Single substitutions at the interface between a nanobody and a Panacea domain protein

The target is an Antitoxin SocA-like Panacea domain-containing protein from Frankiaceae, and the sequence shown may be only one domain of it.

Target sequence: MDEHDRIVTESLLRDDLDVQPDEAKFAELLLLVAEELADDPYGGATKANKVLYFAEFAHVRETGLPITGVRYRKLERGPAPRHLRAIRDHLIDNGDAVLIKERVLGYEQHRLRPTRPARRELFSATELKAVQDAVNLLRGHTNADASERSHREPGWQLVNDGEDIPYVAALLPQHQPQPSPRMMDRLRQIGEEYARRERPAP

Starting nanobody, numbered sequentially from its first residue: QVQLQESGGGLVQPGGSLRLSCAASGSSIIYLFMGWYRQPPGKQREWVATIGIFGRISYADSVKGRFAISRDNAKNTVYLQMNDLKPEDTAVYYCNAARLRRRSWGQGTQVTVSS

Modelled complex:
């Protein structure tokens, strides 16, 4: 178990380092998620980040592949995609979305509202399903509930604050006992390596 | 690079059964997400079943209880047992191997369910 799992995990981490983010596809994914959250009173940026995270990692869990391959960082309010602000601002500058300021439960939230339909043809059927499942998972939940759910994810638990969460974490057994201390240490080391590099080398 | 070869497709009557096989070469399937997808006539390729690297099995709702994915690591082969076949199961069935940034497809095998 330990030797075989170590060999498999190290091979997966090498592949993870080489995952190339598709930021154009991510921009379209952001529009799609914003559409799906249009009727959710808590559908601001914080929940959108959780939906994006759960969709990407669920797609890896189910198919072995991410949707866009964008890196997600561990932040206090849960996982968030790198370069989100720049990509969002580009959509706004192009007139593809607007940012709506709202108050919910005494807190300010910013909702992205698409001004055109997301191009669903850029996504496979499994990718669209992963998005819908992530939206359904968080439907009706507050931002606090969504953040708490993300904190139970193995990838969240295995990295330090501000570090990238490797997609390998989606492949670990979530219905099994906690990973061994050795496995946990290796995942933490990998998260630290990602943080030092900021981005996998080609 | 893994190469995948499907076999076992054919013409079968409704209610019948088929067993698809996917022989892999070039890499051990124990390091791969192995899965079955299908493409019905005129439609997008859709997911059917997956067996993950650590043994997690998942099925599309439309095939649960009728289809069973399995693997034989010694033969480096993945199977799809299809029971109680229906006309809507008619499709080209593809074996898939995936890992994070790459995937490989077989050439496909035709399954036709017709009277």
């Amino acid at each position: 178990m330990d030797e075989h799992d170590r060999i498999v995990t190290e091979s997966l981490l090498r592949d993870d380092l080489d995952v190339q983010p598709d930021e154009a596809k991510f921009a379209e994914l952001l529009l799609l998620v914003a559409e799906e959250l249009a009727d959710d009173p808590y559908g601001g940026a914080t929940k959108a980040n959780k939906v994006l995270y759960f969709a990407e990692f669920a797609h890896v869990r189910e198919t072995g592949l991410p949707i866009t391959g964008v890196r997600y960082r561990k932040l206090e309010r849960g996982p968030a995609p790198r370069h989100l602000r720049a990509i969002r601002d580009h959509l706004i500058d192009n007139g593809d979305a607007v940012l709506i300021k709202e108050r919910v439960l005494g807190y300010e939230q910013h909702r992205l509202r698409p001004t055109r339909p997301a191009r669903r043809e850029l996504f496979s059927a499994t990718e669209l399903k992963a998005v819908q499942d992530a939206v359904n998972l968080l439907r009706g939940h507050t931002n606090a509930d969504a953040s708490e759910r993300s904190h139970r994810e193995p990838g969240w638990q295995l990295v330090n604050d501000g570090e990238d969460i490797p997609y390998v974490a989606a492949l670990l057994p979530q219905h099994q006992p906690q990973p061994s201390p050795r496995m946990m240490d290796r995942l933490r080391q990998i998260g630290e390596e990602y943080a030092r590099r900021e981005r996998p080398a080609p | 690079q893994v190469q995948l070869q499907e076999s076992g497709g054919g013409l079968v009557q409704p209610g019948g059964s088929l067993r698809l096989s996917c022989a892999a070469s070039g890499s051990s399937i124990i390091y791969l997400f192995m899965g079955w997808y299908r493409q019905p006539p005129g439609k997008q390729r859709e997911w059917v079943a997956t067996i993950g690297i650590f043994g997690r099995i998942s099925y599309a709702d439309s095939v649960k209880g009728r289809f069973a994915i399995s693997r034989d690591n010694a033969k480096n082969t993945v199977y799809l047992q299809m029971n109680d076949l229906k006309p809507e199961d008619t499709a080209v069935y593809y074996c898939n191997a995936a890992r994070l940034r790459r995937r490989s497809w077989g050439q496909g095998t035709q399954v036709t369910v017709s009277s």

Every structure and every effect on binding described here was computed by a prediction model; none was measured in a laboratory.

The first variant carried I53L, a substitution in CDR2 of the nanobody. In the starting design, which served as the first reference, Ile53 made hydrophobic contact with the target's Leu12. If the reference underwent I53L, its complex with the target was predicted to form less readily. Leu53 still met Leu12 and also reached the target's Val8, but elsewhere the salt bridge between the binder's Arg102 and the target's Asp15 disappeared. Since leucine is as greasy as isoleucine and differs mainly in shape, the lost charge pairing may be what cost the variant. The starting design remained the reference.

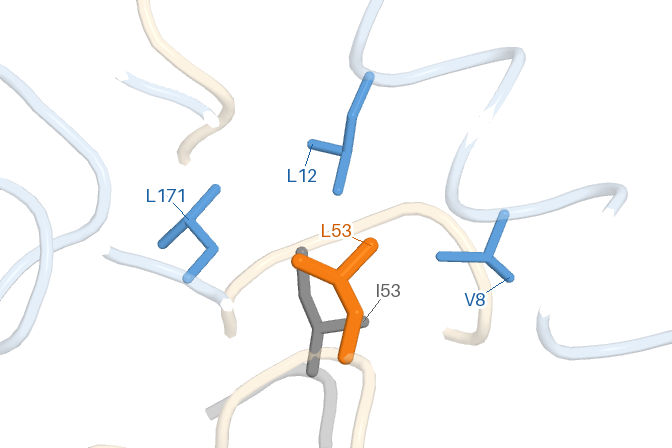
Close-up of I53L, with the old side chain in gray, the new one in orange and the target's Val8, Leu12 and Leu171 in blue. Here and below, any dashes link polar atoms that lie close in one sampled model; only those that persist from model to model count as bonds in the text.

The next variant carried Y31F, in CDR1. Tyr31 of the binder lay against the target's Val8, a small hydrophobic residue on a helix. Looking at Y31F, the predicted binding verdict was neutral. Phe31 kept the contact with Val8. The two side chains differ only by a hydroxyl group, and no hydrogen bond from that hydroxyl had been modelled, so its removal probably cost little. The reference did not change.

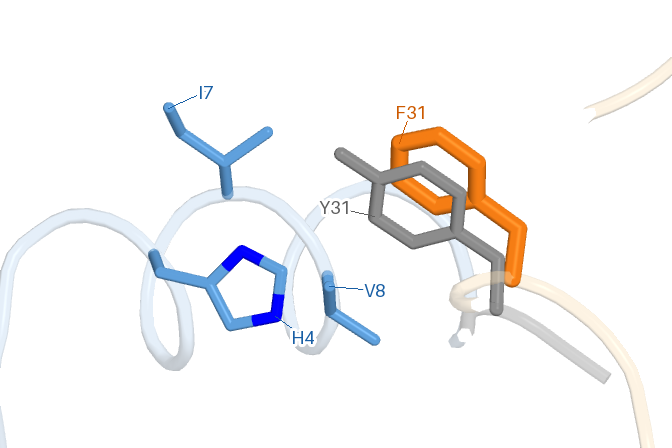
Close-up of Y31F, with the target's His4, Ile7 and Val8.

R103E followed, at the end of CDR3. Arg103 of the binder rested against the target's Leu65, in a loop, and had no charged partner on the target. All told, the R103E variant was predicted to bind the target more strongly. Glu103 sat against the same Leu65, so the contacts do not explain the gain. One possible inference is that Arg103 added to a crowd of positive charge, since Arg99, Arg101 and Arg102 are close by in the same loop, and that the substitution eased it. This variant became the new reference, so later variants carried Glu103.

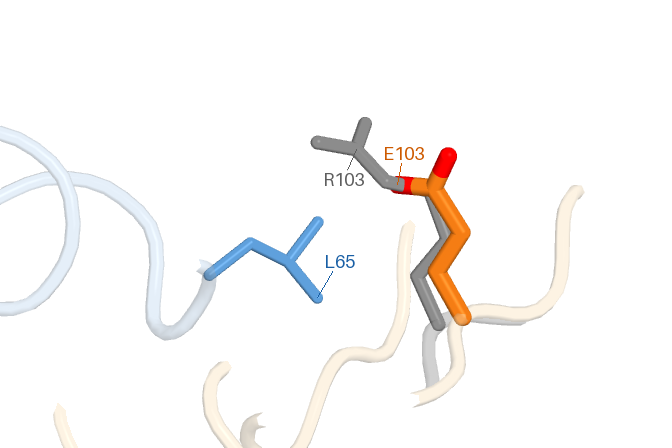
Close-up of R103E, with the target's Leu65.

R56E was then made in CDR2. Arg56 of the binder formed a salt bridge with the target's Glu62 and lay along the target's Arg61, although that placed two positive charges near each other. If the reference underwent R56E, its complex with the target was predicted to form less readily. Glu56 lost both contacts and kept only a marginal one with the target's Leu171. A negative side chain cannot pair with Glu62 and would tend to be repelled by it, which is a likely reason for the loss. The reference stayed as it was, with Arg56.

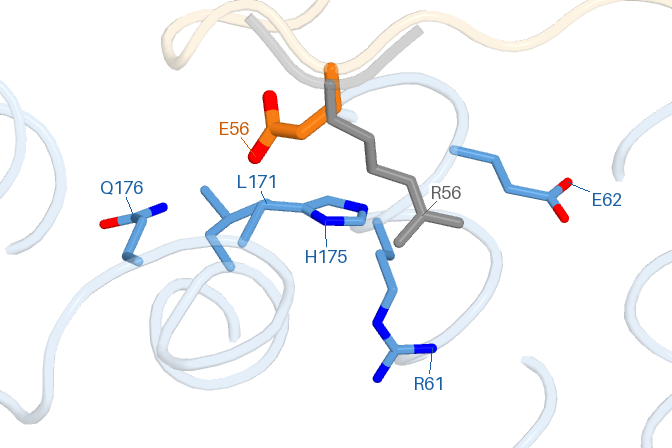
Close-up of R56E, with the target's Arg61, Glu62, Leu171, His175 and Gln176.

The next substitution was L100Q, in the middle of CDR3. The side chain of Leu100 nestled among the target's Leu12, Asp15 and Asp16, while its backbone hydrogen-bonded with the backbone of the target's Gly64. Looking at L100Q, the predicted binding verdict was strongly unfavorable. The model found no placement of this variant that it could trust, so there were no new contacts to interpret. Glutamine is close to leucine in size but polar, so the loss of a greasy side chain beside Leu12 is a reasonable suspect. Leu100 was retained in the reference.

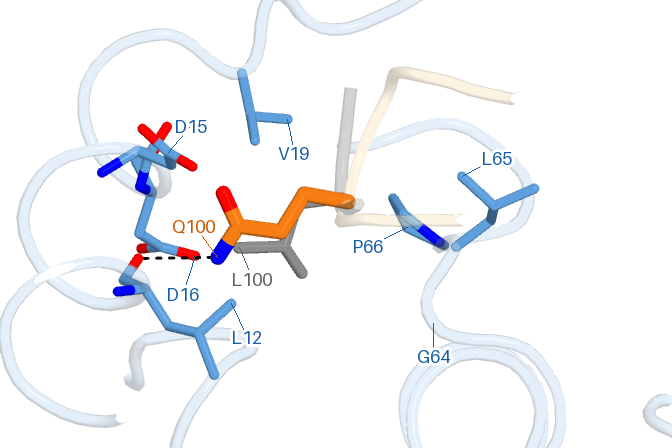
Close-up of L100Q, with the target's Leu12, Asp15, Asp16, Val19, Gly64, Leu65 and Pro66.

T50K came next, in CDR2. The side chain of Thr50 made a hydrogen bond to the backbone of the target's Glu62. All told, the T50K variant was predicted to bind the target much more weakly. Lys50 instead hydrogen-bonded to the backbone of Arg61 and lay against Glu62 and Thr63. Elsewhere, the binder's Arg101 gained a salt bridge with the target's Asp18, while Arg99 lost its hydrogen bond and its contact with Ser11. Lysine is much longer than threonine, so it may have displaced the surfaces around it, and the added charge pairing did not make up for that. The reference kept Thr50.

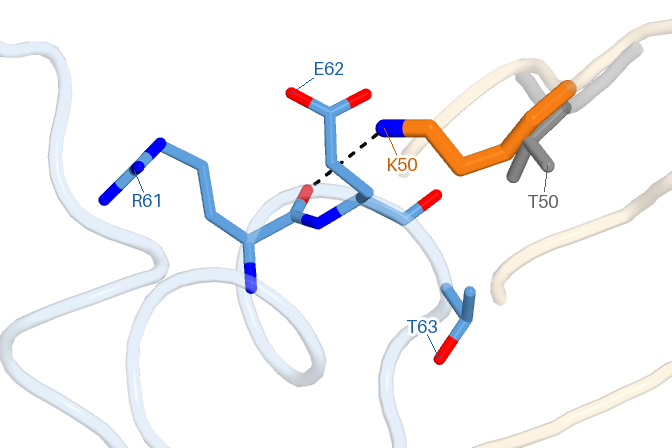
Close-up of T50K, with the target's Arg61, Glu62 and Thr63.

F54Y was also a CDR2 substitution. In the reference, Phe54 was surrounded by the target's Asp5, Val8, Leu12 and Leu171. If the reference underwent F54Y, its complex with the target was predicted to form about as readily. Tyr54 held on to Asp5, Leu12 and Leu171, gave up Val8 and gained a hydrogen bond to Thr9. Both residues are aromatic and similar in size, so the small loss and the small gain may simply have balanced. The reference was unchanged.

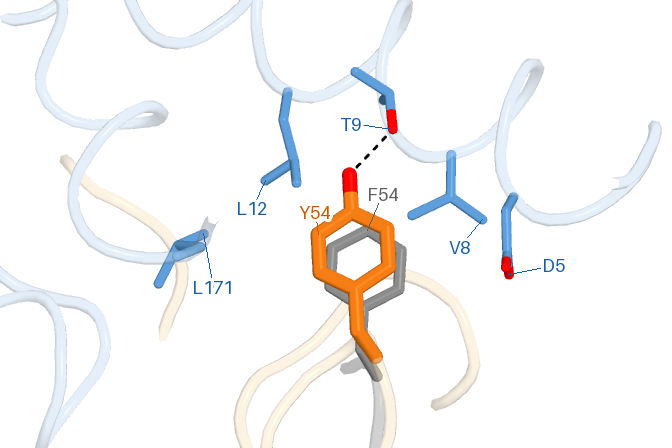
Close-up of F54Y, with the target's Asp5, Val8, Thr9, Leu12 and Leu171.

Y31F was then tried in the reference that carried Glu103. Tyr31 of the binder still lay against the target's Val8. Looking at Y31F in this setting, the predicted binding verdict was neutral. Phe31 met Val8 just as tyrosine had, which again suggests that the aromatic ring matters here more than the hydroxyl. Tyr31 stayed in the reference.

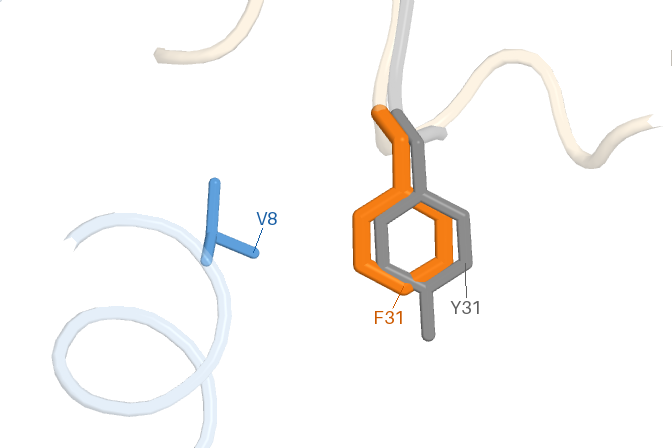
Close-up of Y31F in the reference with Glu103, showing the target's Val8.

E103Q changed the CDR3 position that had earlier held arginine. Glu103 sat against the target's Leu65. All told, the E103Q variant was predicted to bind the target no differently. Gln103 kept the same contact. Because a neutral side chain did as well as a negative one, the earlier gain at this position seems to owe more to the absence of arginine than to the presence of a negative charge. The reference kept Glu103.

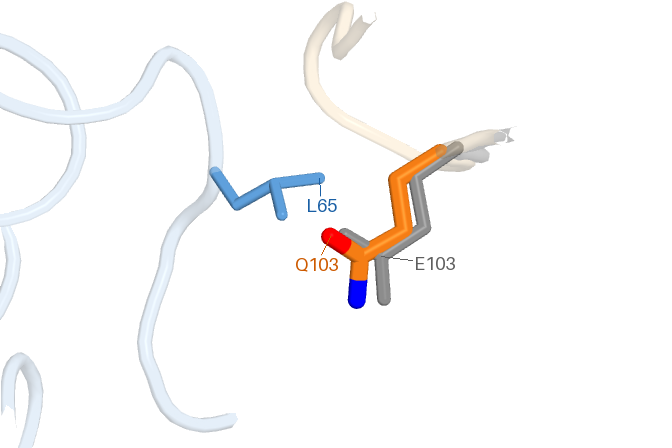
Close-up of E103Q, with the target's Leu65.

F33V was a substitution in CDR1. Phe33 of the binder was in contact with the target's Thr63, Gly64 and Leu171. If the reference underwent F33V, its complex with the target was predicted to form more readily. The contacts do not explain this: Val33 kept Thr63 and Gly64 but lost Leu171, Phe54 let go of Leu12, and Arg99 lost its hydrogen bond to the backbone of Ser11. A smaller hydrophobic side chain may have relieved crowding, but that is only a guess. This variant became the new reference, carrying F33V + R103E.

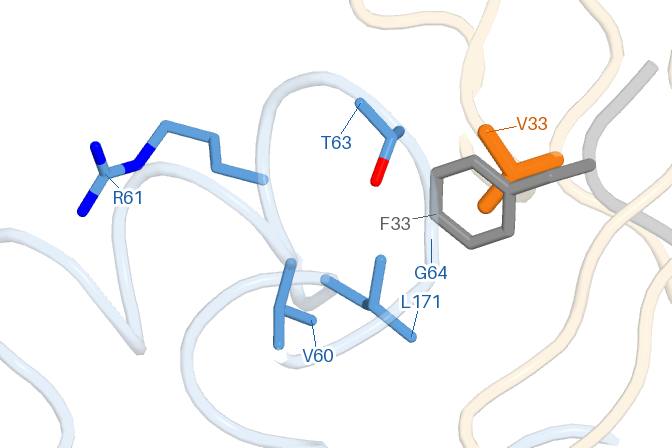
Close-up of F33V, with the target's Val60, Arg61, Thr63, Gly64 and Leu171.

T50D returned to CDR2. Thr50 hydrogen-bonded through its side chain to the backbone of the target's Glu62 and also lay against that residue. Looking at T50D, the predicted binding verdict was strongly unfavorable. No reliable placement emerged for the variant, so its contacts could not be read. Aspartate is similar in size to threonine but negatively charged, and repulsion from the nearby Glu62 is a plausible cause. The reference kept Thr50.

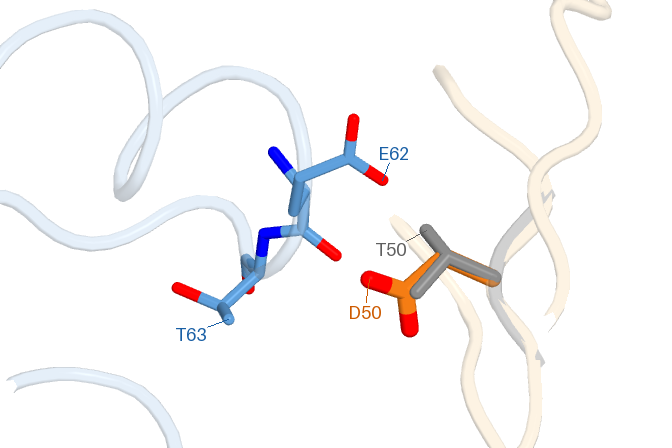
Close-up of T50D, with the variant laid onto the earlier design's pose and the target's Glu62 and Thr63 drawn.

R56K replaced one positive residue in CDR2 with another. Arg56 had its salt bridge with the target's Glu62 and its contact along Arg61. All told, the R56K variant was predicted to bind the target more weakly. Lys56 was still close to the like charge of Arg61 but made neither of the former contacts, although the binder's Arg101 gained a salt bridge with the target's Asp18. Positive charge alone therefore seems not to be enough here; the larger, flatter head of arginine may be better suited to engaging both neighbors. Arg56 stayed in the reference.

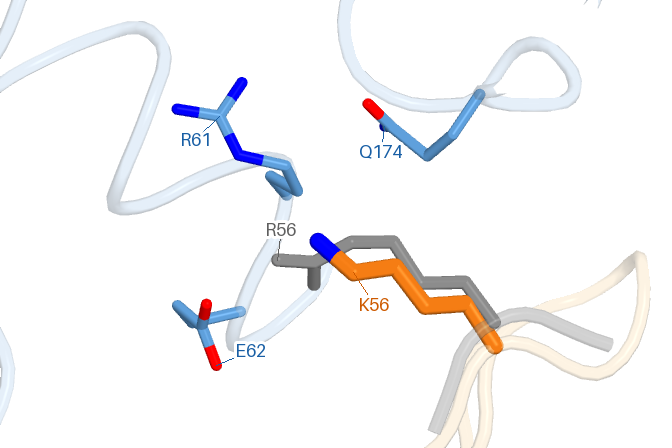
Close-up of R56K, with the target's Arg61, Glu62 and Gln174.

Y31F was next made in the reference that carried both Val33 and Glu103. Tyr31 again lay against the target's Val8. If the reference underwent Y31F, its complex with the target was predicted to form about as readily. Phe31 kept Val8 and also came into contact with Ser11, with no visible benefit. An aromatic ring appears to satisfy this spot with or without the hydroxyl. The reference did not change.

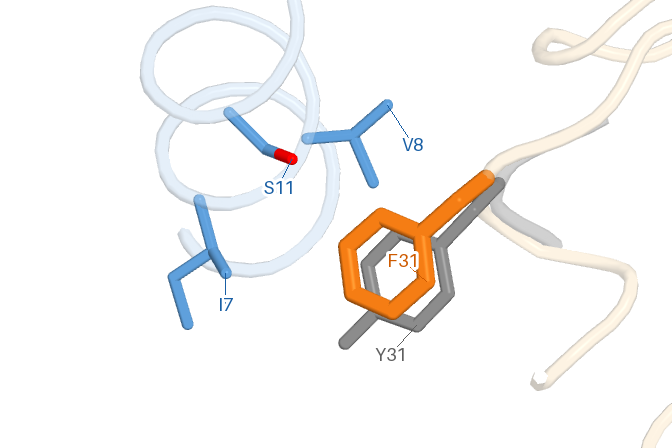
Close-up of Y31F in the reference with Val33 and Glu103, showing the target's Ile7, Val8 and Ser11.

F54K was made in CDR2. In this reference, Phe54 was in contact with the target's Asp5, Leu172 and Pro173. Looking at F54K, the predicted binding verdict was strongly unfavorable. The model offered no trustworthy placement, and so no new contacts. Lysine might have been drawn to Asp5, but it lacks the aromatic ring that lay against Leu172 and Pro173, and that loss probably dominated. Phe54 remained in the reference.

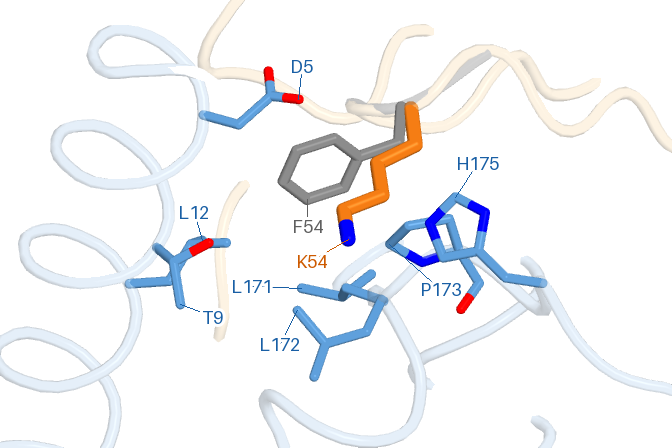
Close-up of F54K, with the variant laid onto the earlier design's pose and the target's Asp5, Thr9, Leu12, Leu171, Leu172, Pro173 and His175 drawn.

L100W enlarged the central side chain of CDR3. Leu100 was in contact with the target's Leu12, Asp15, Asp16, Tyr167 and Leu171, and kept its backbone hydrogen bond with Gly64. All told, the L100W variant was predicted to bind the target much more weakly. Trp100 preserved the backbone bond but touched only Asp15 and Tyr167. Ile30 gained Val8 and Phe54 gained Leu12, while Arg99 lost its hydrogen bond to Ser11. Tryptophan is hydrophobic but bulky, so it may be too large for the space that leucine filled. The reference kept Leu100.

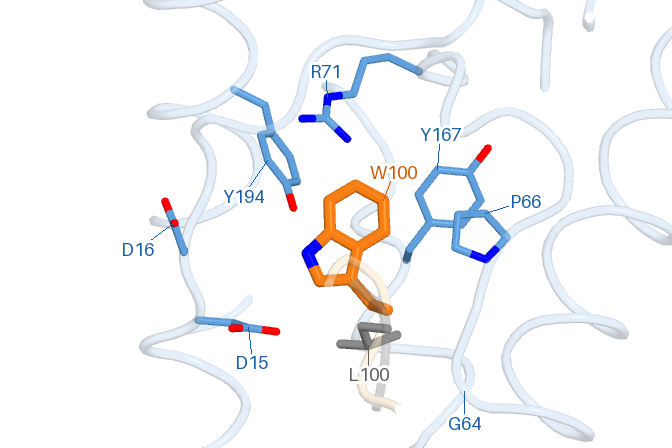
Close-up of L100W, with the target's Asp15, Asp16, Gly64, Pro66, Arg71, Tyr167 and Tyr194.

V33P was a substitution in CDR1. Val33 of the binder lay against the target's Thr63 and Gly64. If the reference underwent V33P, its complex with the target was predicted to form far less readily. Pro33 lost both residues and met Leu171 instead, while the binder's Trp47 gained a contact with Glu62. Proline restricts the backbone, so it may have disturbed the shape of the loop. The reference kept Val33.

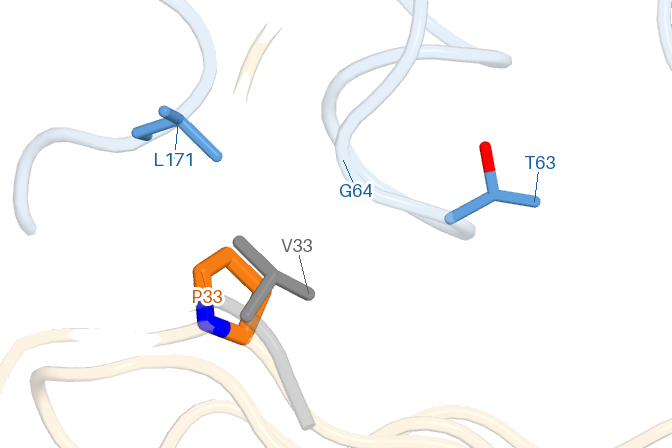
Close-up of V33P, with the target's Thr63, Gly64 and Leu171.

The best design overall was therefore the variant with F33V + R103E, predicted to bind far more strongly than the starting nanobody, with moderate confidence in its modelled interface.

Final design: QVQLQESGGGLVQPGGSLRLSCAASGSSIIYLVMGWYRQPPGKQREWVATIGIFGRISYADSVKGRFAISRDNAKNTVYLQMNDLKPEDTAVYYCNAARLRRESWGQGTQVTVSS

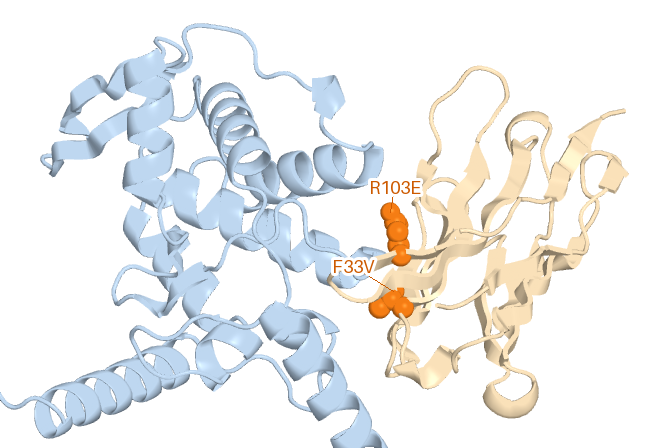
The whole final complex, with the target in pale blue, the binder in pale orange and the side chains that differ from the start shown as orange spheres.

Taken together, the predictions favor a binder that places a medium-sized hydrophobic residue at position 100, among the target's Leu12, Asp15, Asp16, Tyr167 and Leu171; leucine fared far better there than polar glutamine or bulky tryptophan. Position 54 calls for an aromatic ring, phenylalanine or tyrosine, and not lysine. Position 50 calls for a small, uncharged side chain that can hydrogen-bond to the backbone of Glu62, as threonine does; both lysine and aspartate were predicted to be very costly. Position 56 favors arginine, facing Glu62 and Arg61, over either lysine or glutamate. At position 33, valine was preferred to phenylalanine, and proline is best avoided, though the contacts do not show why valine gained. At position 103, glutamate and glutamine looked equivalent and arginine poorer. Position 53 favored isoleucine over leucine, and position 31 accepted tyrosine or phenylalanine equally. Arg99, Arg101 and Arg102 face the target's acidic Asp15 and Asp18, which makes their positive charge look useful, but none of them was varied, so that remains an inference from the modelled contacts alone.